The target is the DH domain of RHO1 GDP-GTP exchange protein 2 from Saccharomyces cerevisiae.

Target sequence: KRQEAIYEVYITEKNFVKSLEITRDTFMKTLAETNIISADIRKNFIKHVFAHINDIYSVNRRFLKALTDRQRSSPVVRGIGDIVLRFIPFFEPFVSYVASRPYAKYLIETQRSVNPYFARFDDDMMSSSLRHGIDSFLSQGVSRPGRYMLLVKEIMKSTDPEKDKSDYEDLSKAMDALRDFMKRIDQA

Starting minibinder: LEELIDIVRFLVNRYPSKGSSDVTKEALKKLKKAIKDDDDDDDDDDIEDILTEILIILFRHFYA

The two are predicted to dock like this:
């Protein structure tokens, strides 16, 4: 049960990093390198719609690597509280990202209403194996920080504070840091 | 990797006239070669860059 909760952090982080890669490599790069968005507004659209994506990708790629290395170091993962606690200070770009989302959503909706090529591209991606358009992929970055709190809570439920004291202490500190982090996101 | 291949398949099925073009045929040939090389490959980052470039060529073609 504890091992399943620890593995859940790893596997959902892997999926989140993959979604960030799709956002960068399929959506952002495509719009930058095609004429789907007219040239005179293209750079501004990309800058604001994809604001901070590279920053959160960078930190989450490093977080995933740390989780992956721990997963590979032994057949049974003793704990990940040290990793979680170490990375929370680096999650600060999520604050700016969440703050940027209302304007990004406005730009997406406006462009969909006036540009049938963009609307068709976005609809086609929703209908493809991706199953998501641009706004849906970007929304995953809004929800991820809150999910970290739920994941840490589940691990702590299965952690004996005496047998795994070091990990329990680190997870407790991580939860406190995540609460402070979420407060900053909410004020944005 | 698999998502990119599935997107290509989706586009070809959705837009058959552009799917039969010389641009699309050349892109699919490059895609097939890149996939074949990946089975023996050591560096997934290189293959994803190649596939991404192929996908951009196709997006440019299909949404021109």
């Amino acid at each position: 049960k504890r091992q399943e909760a620890i593995y859940e952090v790893y596997i959902t982080e892997k999926n989140f990093v993959k979604s960030l890669e799709i956002t960068r490599d399929t959506f952002m790069k495509t719009l930058a390198e095609t004429n789907i968005i007219s040239a005179d507004i293209r750079k501004n659209f990309i800058k604001h719609v994809f604001a901070h994506i590279n920053d959160i990708y960078s930190v989450n790629r490093r977080f995933l690597k740390a989780l992956t290395d721990r997963q590979r170091s032994s057949p049974v993962v003793r704990g990940i509280g040290d990793i979680v606690l170490r990375f929370i200070p680096f999650f600060e770009p999520f604050v700016s990202y969440v703050a940027s989302r209302p304007y990004a959503k406005y730009l997406i909706e406006t462009q969909r209403s006036v540009n049938p090529y963009f609307a068709r591209f976005d609809d086609d991606m929703m209908s493809s194996s991706l199953r998501h358009g641009i706004d849906s992929f970007l929304s995953q970055g809004v929800s991820r920080p809150g999910r970290y709190m739920l994941l840490v809570k589940e691990i702590m439920k299965s952690t004996d504070p005496e047998k795994d004291k070091s990990d329990y202490e680190d997870l407790s500190k991580a939860m406190d840091a995540l609460r402070d982090f979420m407060k900053r996101i909410d004020q944005a | 990797l698999e998502e990119l291949i599935d997107i290509v398949r989706f586009l070809v099925n959705r837009y058959p006239s552009k799917g039969s073009s010389d641009v699309t045929k050349e892109a699919l040939k490059k895609l097939k070669k890149a996939i074949k090389d990946d089975d023996d490959d050591d560096d997934d980052d290189d293959i994803e860059d190649i596939l991404t470039e192929i996908l951009i060529i196709l997006f440019r073609h299909f949404y021109a």

All structures and binding changes here are computed, not measured, and reflect how a structure prediction model rates each variant's interface.

## Candidate 1: positions 14 and 52

R14->H + T52->I scores above the starting design and becomes the incumbent, the design that further swaps build on. The starting binder cannot be placed reliably on the target. Now I52 rests against target D25 and K29, while H14 grazes target D124. Isoleucine's larger nonpolar surface may help seat the binder, though the swaps are not tested separately.

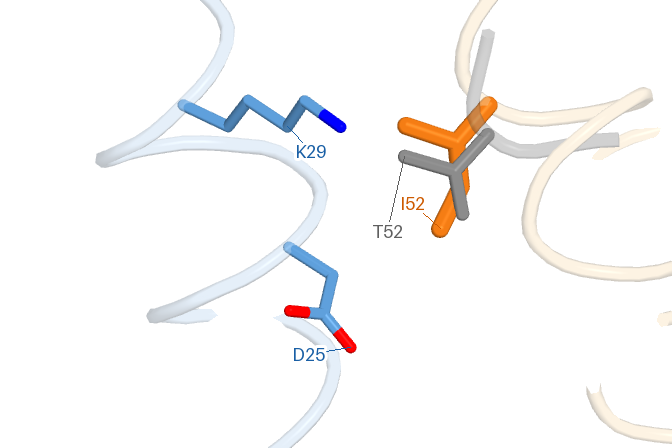
T52->I beside target D25 and K29, with the old side chain in gray, the new one in orange and target residues in blue. Throughout, dashed lines are the polar contacts of just the one model drawn; the text counts only contacts that most of the models share.

## Candidate 2: positions 8 and 64

V8->I + A64->Q is predicted to improve binding and is kept. Position 8 has no lasting target contact either way, and Q64 retains alanine's backbone hydrogen bond to target Y117. Binder E3 gains a backbone hydrogen bond to target S129, so the benefit may be indirect.

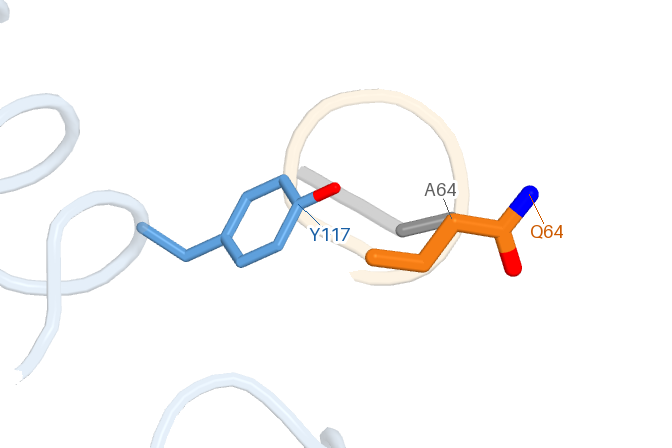
A64->Q next to target Y117.

## Candidate 3: positions 15, 53 and 60

With Y15->W + E53->F + R60->L, predicted affinity falls sharply, and the incumbent stays. The model no longer finds a convincing placement. Y15 hydrogen-bonds to target R120 and D124, and R60 to the backbone of target E33, whereas E53 only brushes target K29. Removing the tyrosine hydroxyl and arginine's donors could explain the loss.

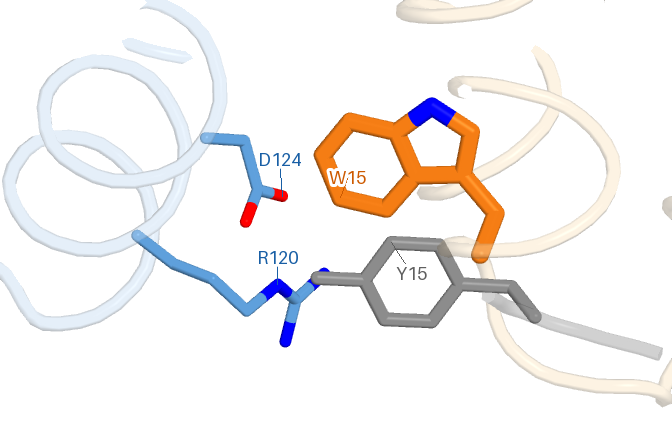
Y15->W overlaid on the earlier pose, with target R120 and D124.

## Candidate 4: position 14

Predicted affinity rises with H14->K, which carries forward. Histidine has no stable contact in the incumbent, while lysine lies against target D124 and forms a salt bridge with it. A flexible chain with a positive tip seems to suit this acidic spot, even though binder Y15 stops packing against target R120.

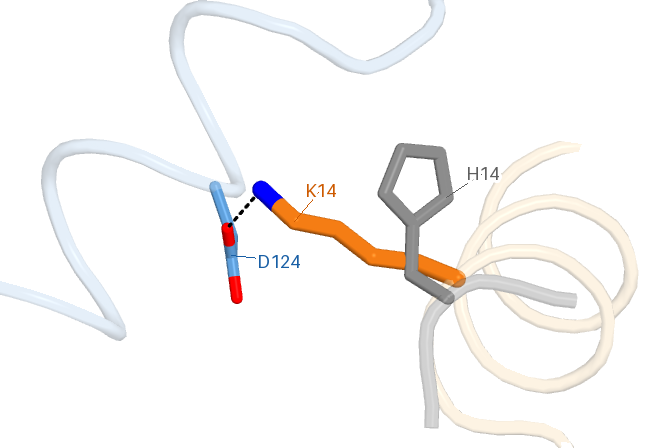
H14->K beside target D124.

## Candidate 5: positions 3, 7 and 48

E3->D + I7->V + E48->R scores above the incumbent and replaces it. Position 3 trades a salt bridge with target K18 for a backbone hydrogen bond to target S129. V7 keeps the contact with target L130 and adds M125. Position 48, previously unengaged, forms a salt bridge with target D25. Both the charge reversal and the added nonpolar packing may contribute.

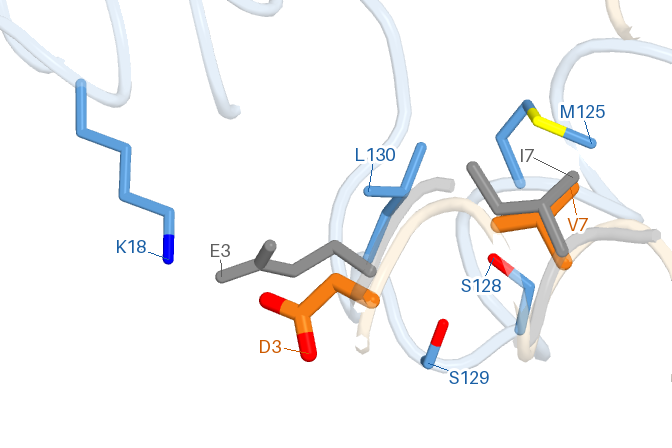
I7->V + E3->D among target K18, M125, S129 and L130.

## Candidate 6: position 21

S21->E is predicted to impair binding and is dropped. Neither side chain holds a target contact, so there is no direct explanation. Elsewhere, binder D3 loses its hydrogen bond to target S129, and binder Y15 its packing against target D124.

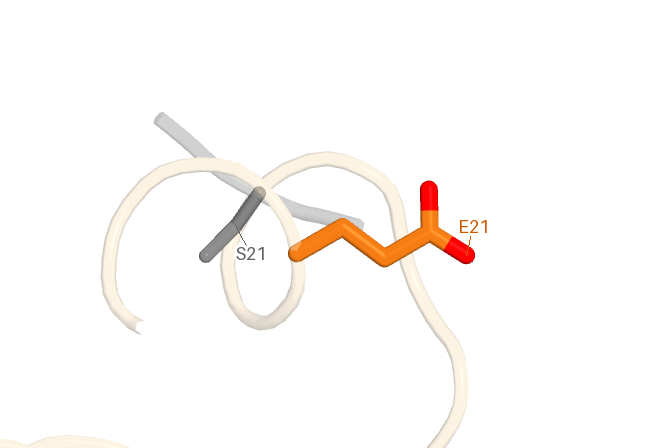
S21->E with the old binder overlaid on the new pose and no target residue close enough to draw.

## Candidate 7: positions 19 and 41

G19->E + D41->G scores below the incumbent, which stands. Neither position engages the target before or after, although binder D3 again loses its bond to target S129. Removing one glycine and adding another may alter backbone flexibility, but the contacts leave the cause open.

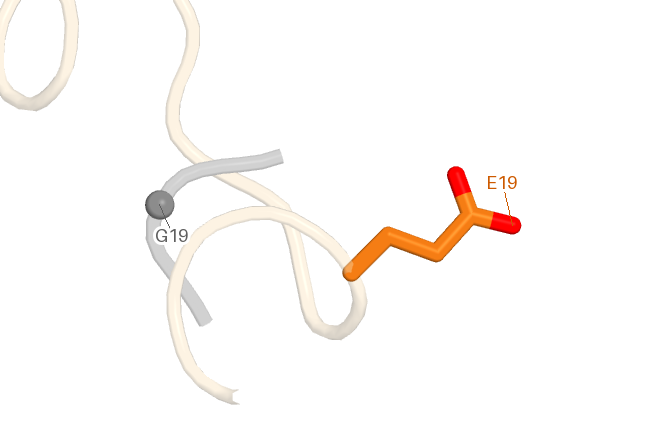
G19->E with the old binder superposed on the new pose and no target residue nearby.

## Candidate 8: positions 3 and 14

Predicted affinity decreases with D3->Y + K14->Q, so neither swap is kept. Y3 gives up the bond to target S129 and leans on target I22 and L130, while binder I52 gains packing against target K29. Neutral Q14 only skims target D124. Losing lysine's salt bridge and packing plausibly outweighs the new contacts.

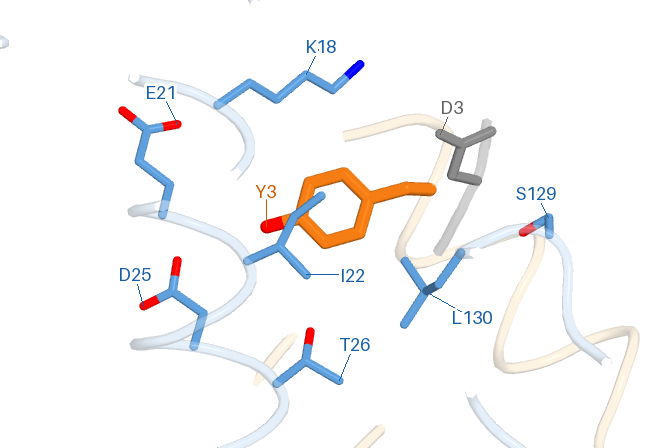
D3->Y near target K18, I22, S129 and L130.

## Candidate 9: positions 1, 29 and 59

Predicted affinity increases with L1->P + K29->R + F59->A, making this the incumbent. Binder positions 1 and 29 have no persistent contacts in either form. F59 nestles against target T26, T30, F121 and M125, whereas A59 just brushes target T30, T34 and I36.

Binder D3 gains packing against target I22 but loses its bond to S129. Binder I56 leaves target K29, and binder R48 approaches the like charges of target K18 and R24. These contacts do not readily explain the gain; perhaps less bulk lets the helix settle differently.

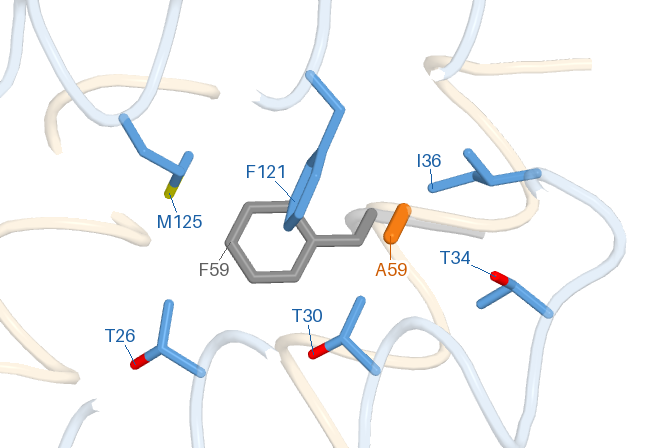
F59->A amid target T26, T30, T34, I36, F121 and M125.

## Candidate 10: positions 3, 14 and 48

D3->S + K14->R + R48->K scores below the incumbent and is set aside. S3 loses aspartate's packing and its salt bridge to target K18, merely grazing target S129 and L130. R14 still pairs with target D124 but no longer packs against it. K48 bridges to target E21 as well as D25, and binder R60 gains a salt bridge to target E33. The extra charge pairs apparently fail to cover the losses.

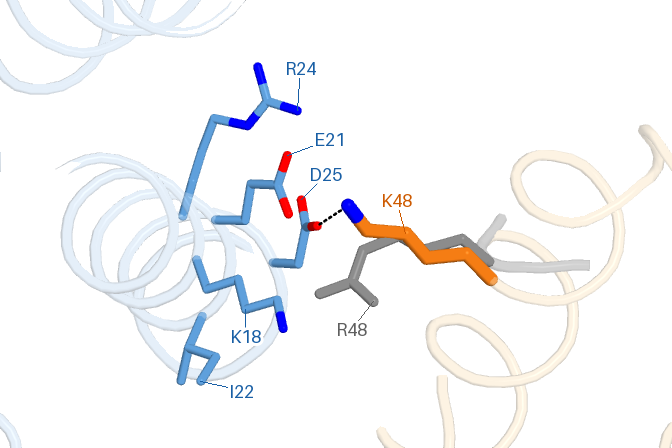
R48->K facing target K18, E21, R24 and D25.

## Candidate 11: positions 7, 55 and 60

V7->L + L55->K + R60->S is predicted to impair binding severely and is discarded. No reliable complex emerges. In the incumbent, V7 sits against target M125 and L130, L55 against target T26, and R60 against target T34 while bonding to the E33 backbone. Lysine may bring charge into a snug contact, and serine is probably too short to stand in for arginine.

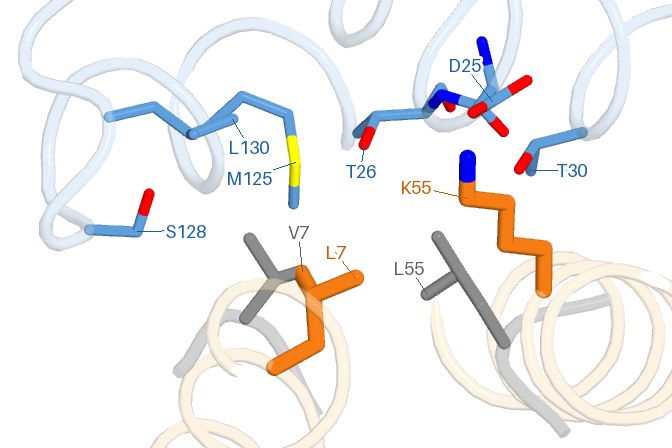
L55->K + V7->L overlaid on the earlier pose, with target T26, M125 and L130.

## Candidate 12: positions 10, 60 and 62

F10->S + R60->I + F62->N scores far below the incumbent, which remains. The binder's placement becomes uncertain. Serine lacks the ring that covers target D124, S127 and S128, and isoleucine's side chain cannot hydrogen-bond to target E33. F62's bond to target R120 is a backbone one, so that swap's role is harder to infer.

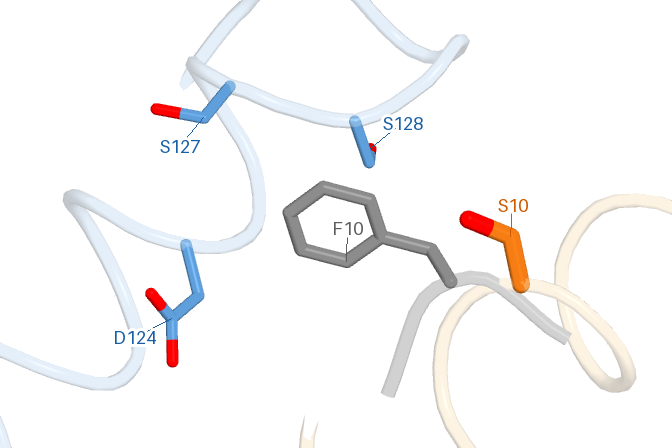
F10->S laid over the earlier pose, beside target D124, S127 and S128.

## Candidate 13: positions 11, 14 and 52

Predicted affinity falls steeply with L11->Y + K14->R + I52->V, and the swaps are dropped. Y11 presses on target M125, which leucine only grazes, and V52 retains target D25 and K29. R14 again keeps the salt bridge to target D124 without the packing. Binder D3 loses its bridge to target K18, and binder Y15 its bond to target R120 and packing against D124. The bulkier residues may be displacing their neighbors.

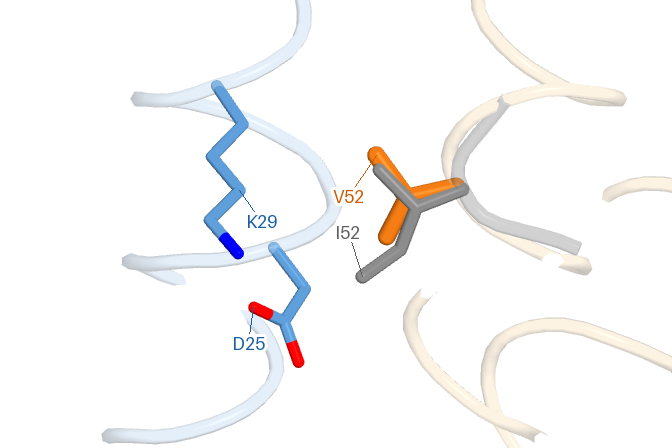
I52->V against target D25 and K29.

## Candidate 14: positions 6, 10 and 48

With D6->S + F10->I + R48->Y, predicted affinity decreases greatly, leaving the incumbent in place. S6 turns a faint contact with target S129 into a hydrogen bond. I10 keeps target S128 but loses D124 and S127, and Y48 replaces the salt bridge to target D25 with a hydrogen bond and packing. Contacts also shift elsewhere, but the missing ring at 10 and charge at 48 are plausible costs.

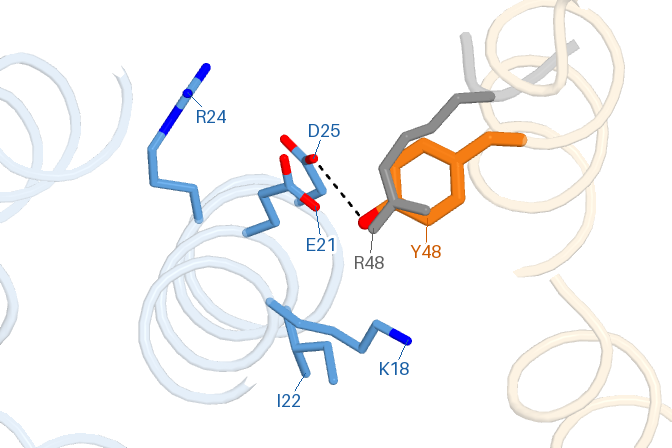
R48->Y near target K18, E21, R24 and D25.

## Candidate 15: positions 10, 15 and 60

F10->P + Y15->R + R60->K scores far below the incumbent and is rejected. The model cannot settle on a binding mode. Proline removes the ring contacting target D124, S127 and S128 and may disrupt its helix. R15 could repel target R120, and K60 may not reproduce arginine's hold on target E33 and T34.

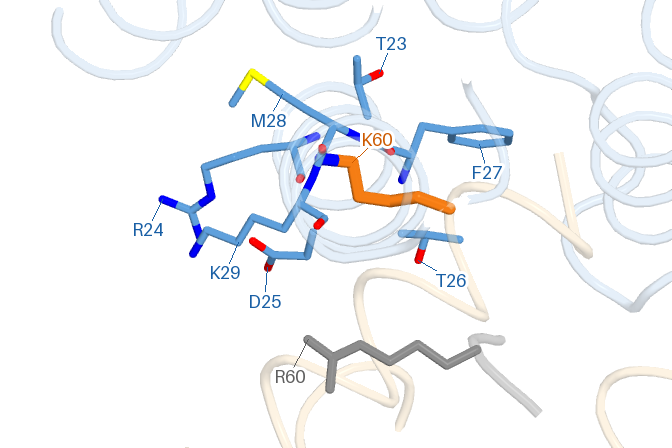
R60->K superposed on the earlier pose, with target residues T23 through K29.

## Candidate 16: positions 56 and 63

I56->N + Y63->W is predicted to impair binding greatly and is not adopted. No dependable placement is found. In the incumbent, I56 rests on target E33, while Y63 fits among target I36, R120, F121 and D124 and hydrogen-bonds to D124. Polar asparagine may pack less well, and tryptophan adds bulk while removing the hydroxyl.

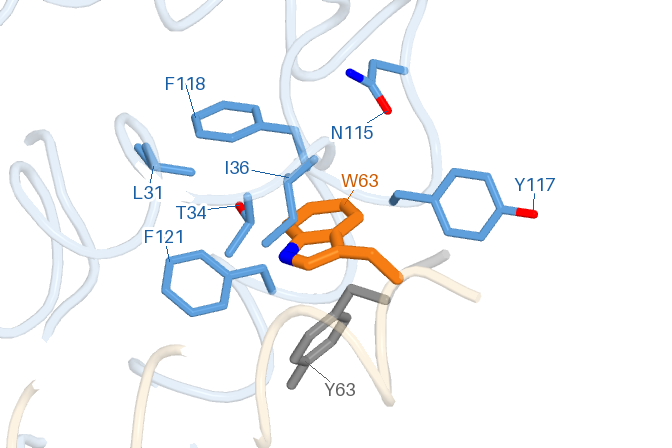
Y63->W overlaid on the earlier pose, near target T34, I36, Y117 and F121.

## What the predictions favor

Candidate 9 is the best design overall and scores far above the start. It carries L1->P + E3->D + I7->V + V8->I + R14->K + K29->R + E48->R + T52->I + F59->A + A64->Q.

Its sequence: PEDLIDVIRFLVNKYPSKGSSDVTKEALRKLKKAIKDDDDDDDDDDIRDILIEILIILARHFYQ

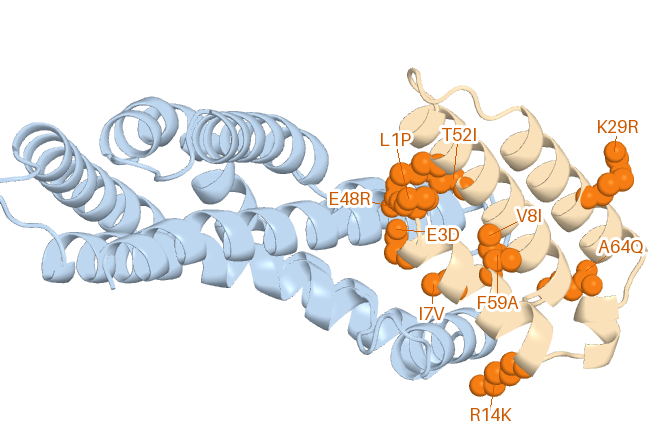
The final complex, with the target in pale blue, the binder in pale orange and side chains that differ from the start as orange spheres.

The predictions favor a binder that surrounds target D124 with an aromatic ring at 10, lysine at 14 and hydrogen-bonding tyrosines at 15 and 63. Of these, only lysine is supported by an isolated swap. They also favor complementary charges, with aspartate at 3 facing target K18 and arginine at 48 facing target D25.

Aliphatic side chains supply further modelled packing: V7 against target M125 and L130, and binder I52, L55 and I56 along the target helix from D25 to E33. Binder R60 and F62 add hydrogen bonds to target E33 and R120.

The predictions argue against replacing binder F10, Y15 or R60, since every such candidate scores far lower, though always with other swaps present. They also caution against chasing contacts alone: extra salt bridges can accompany a fall in predicted affinity, and removing a well-packed ring can accompany a rise.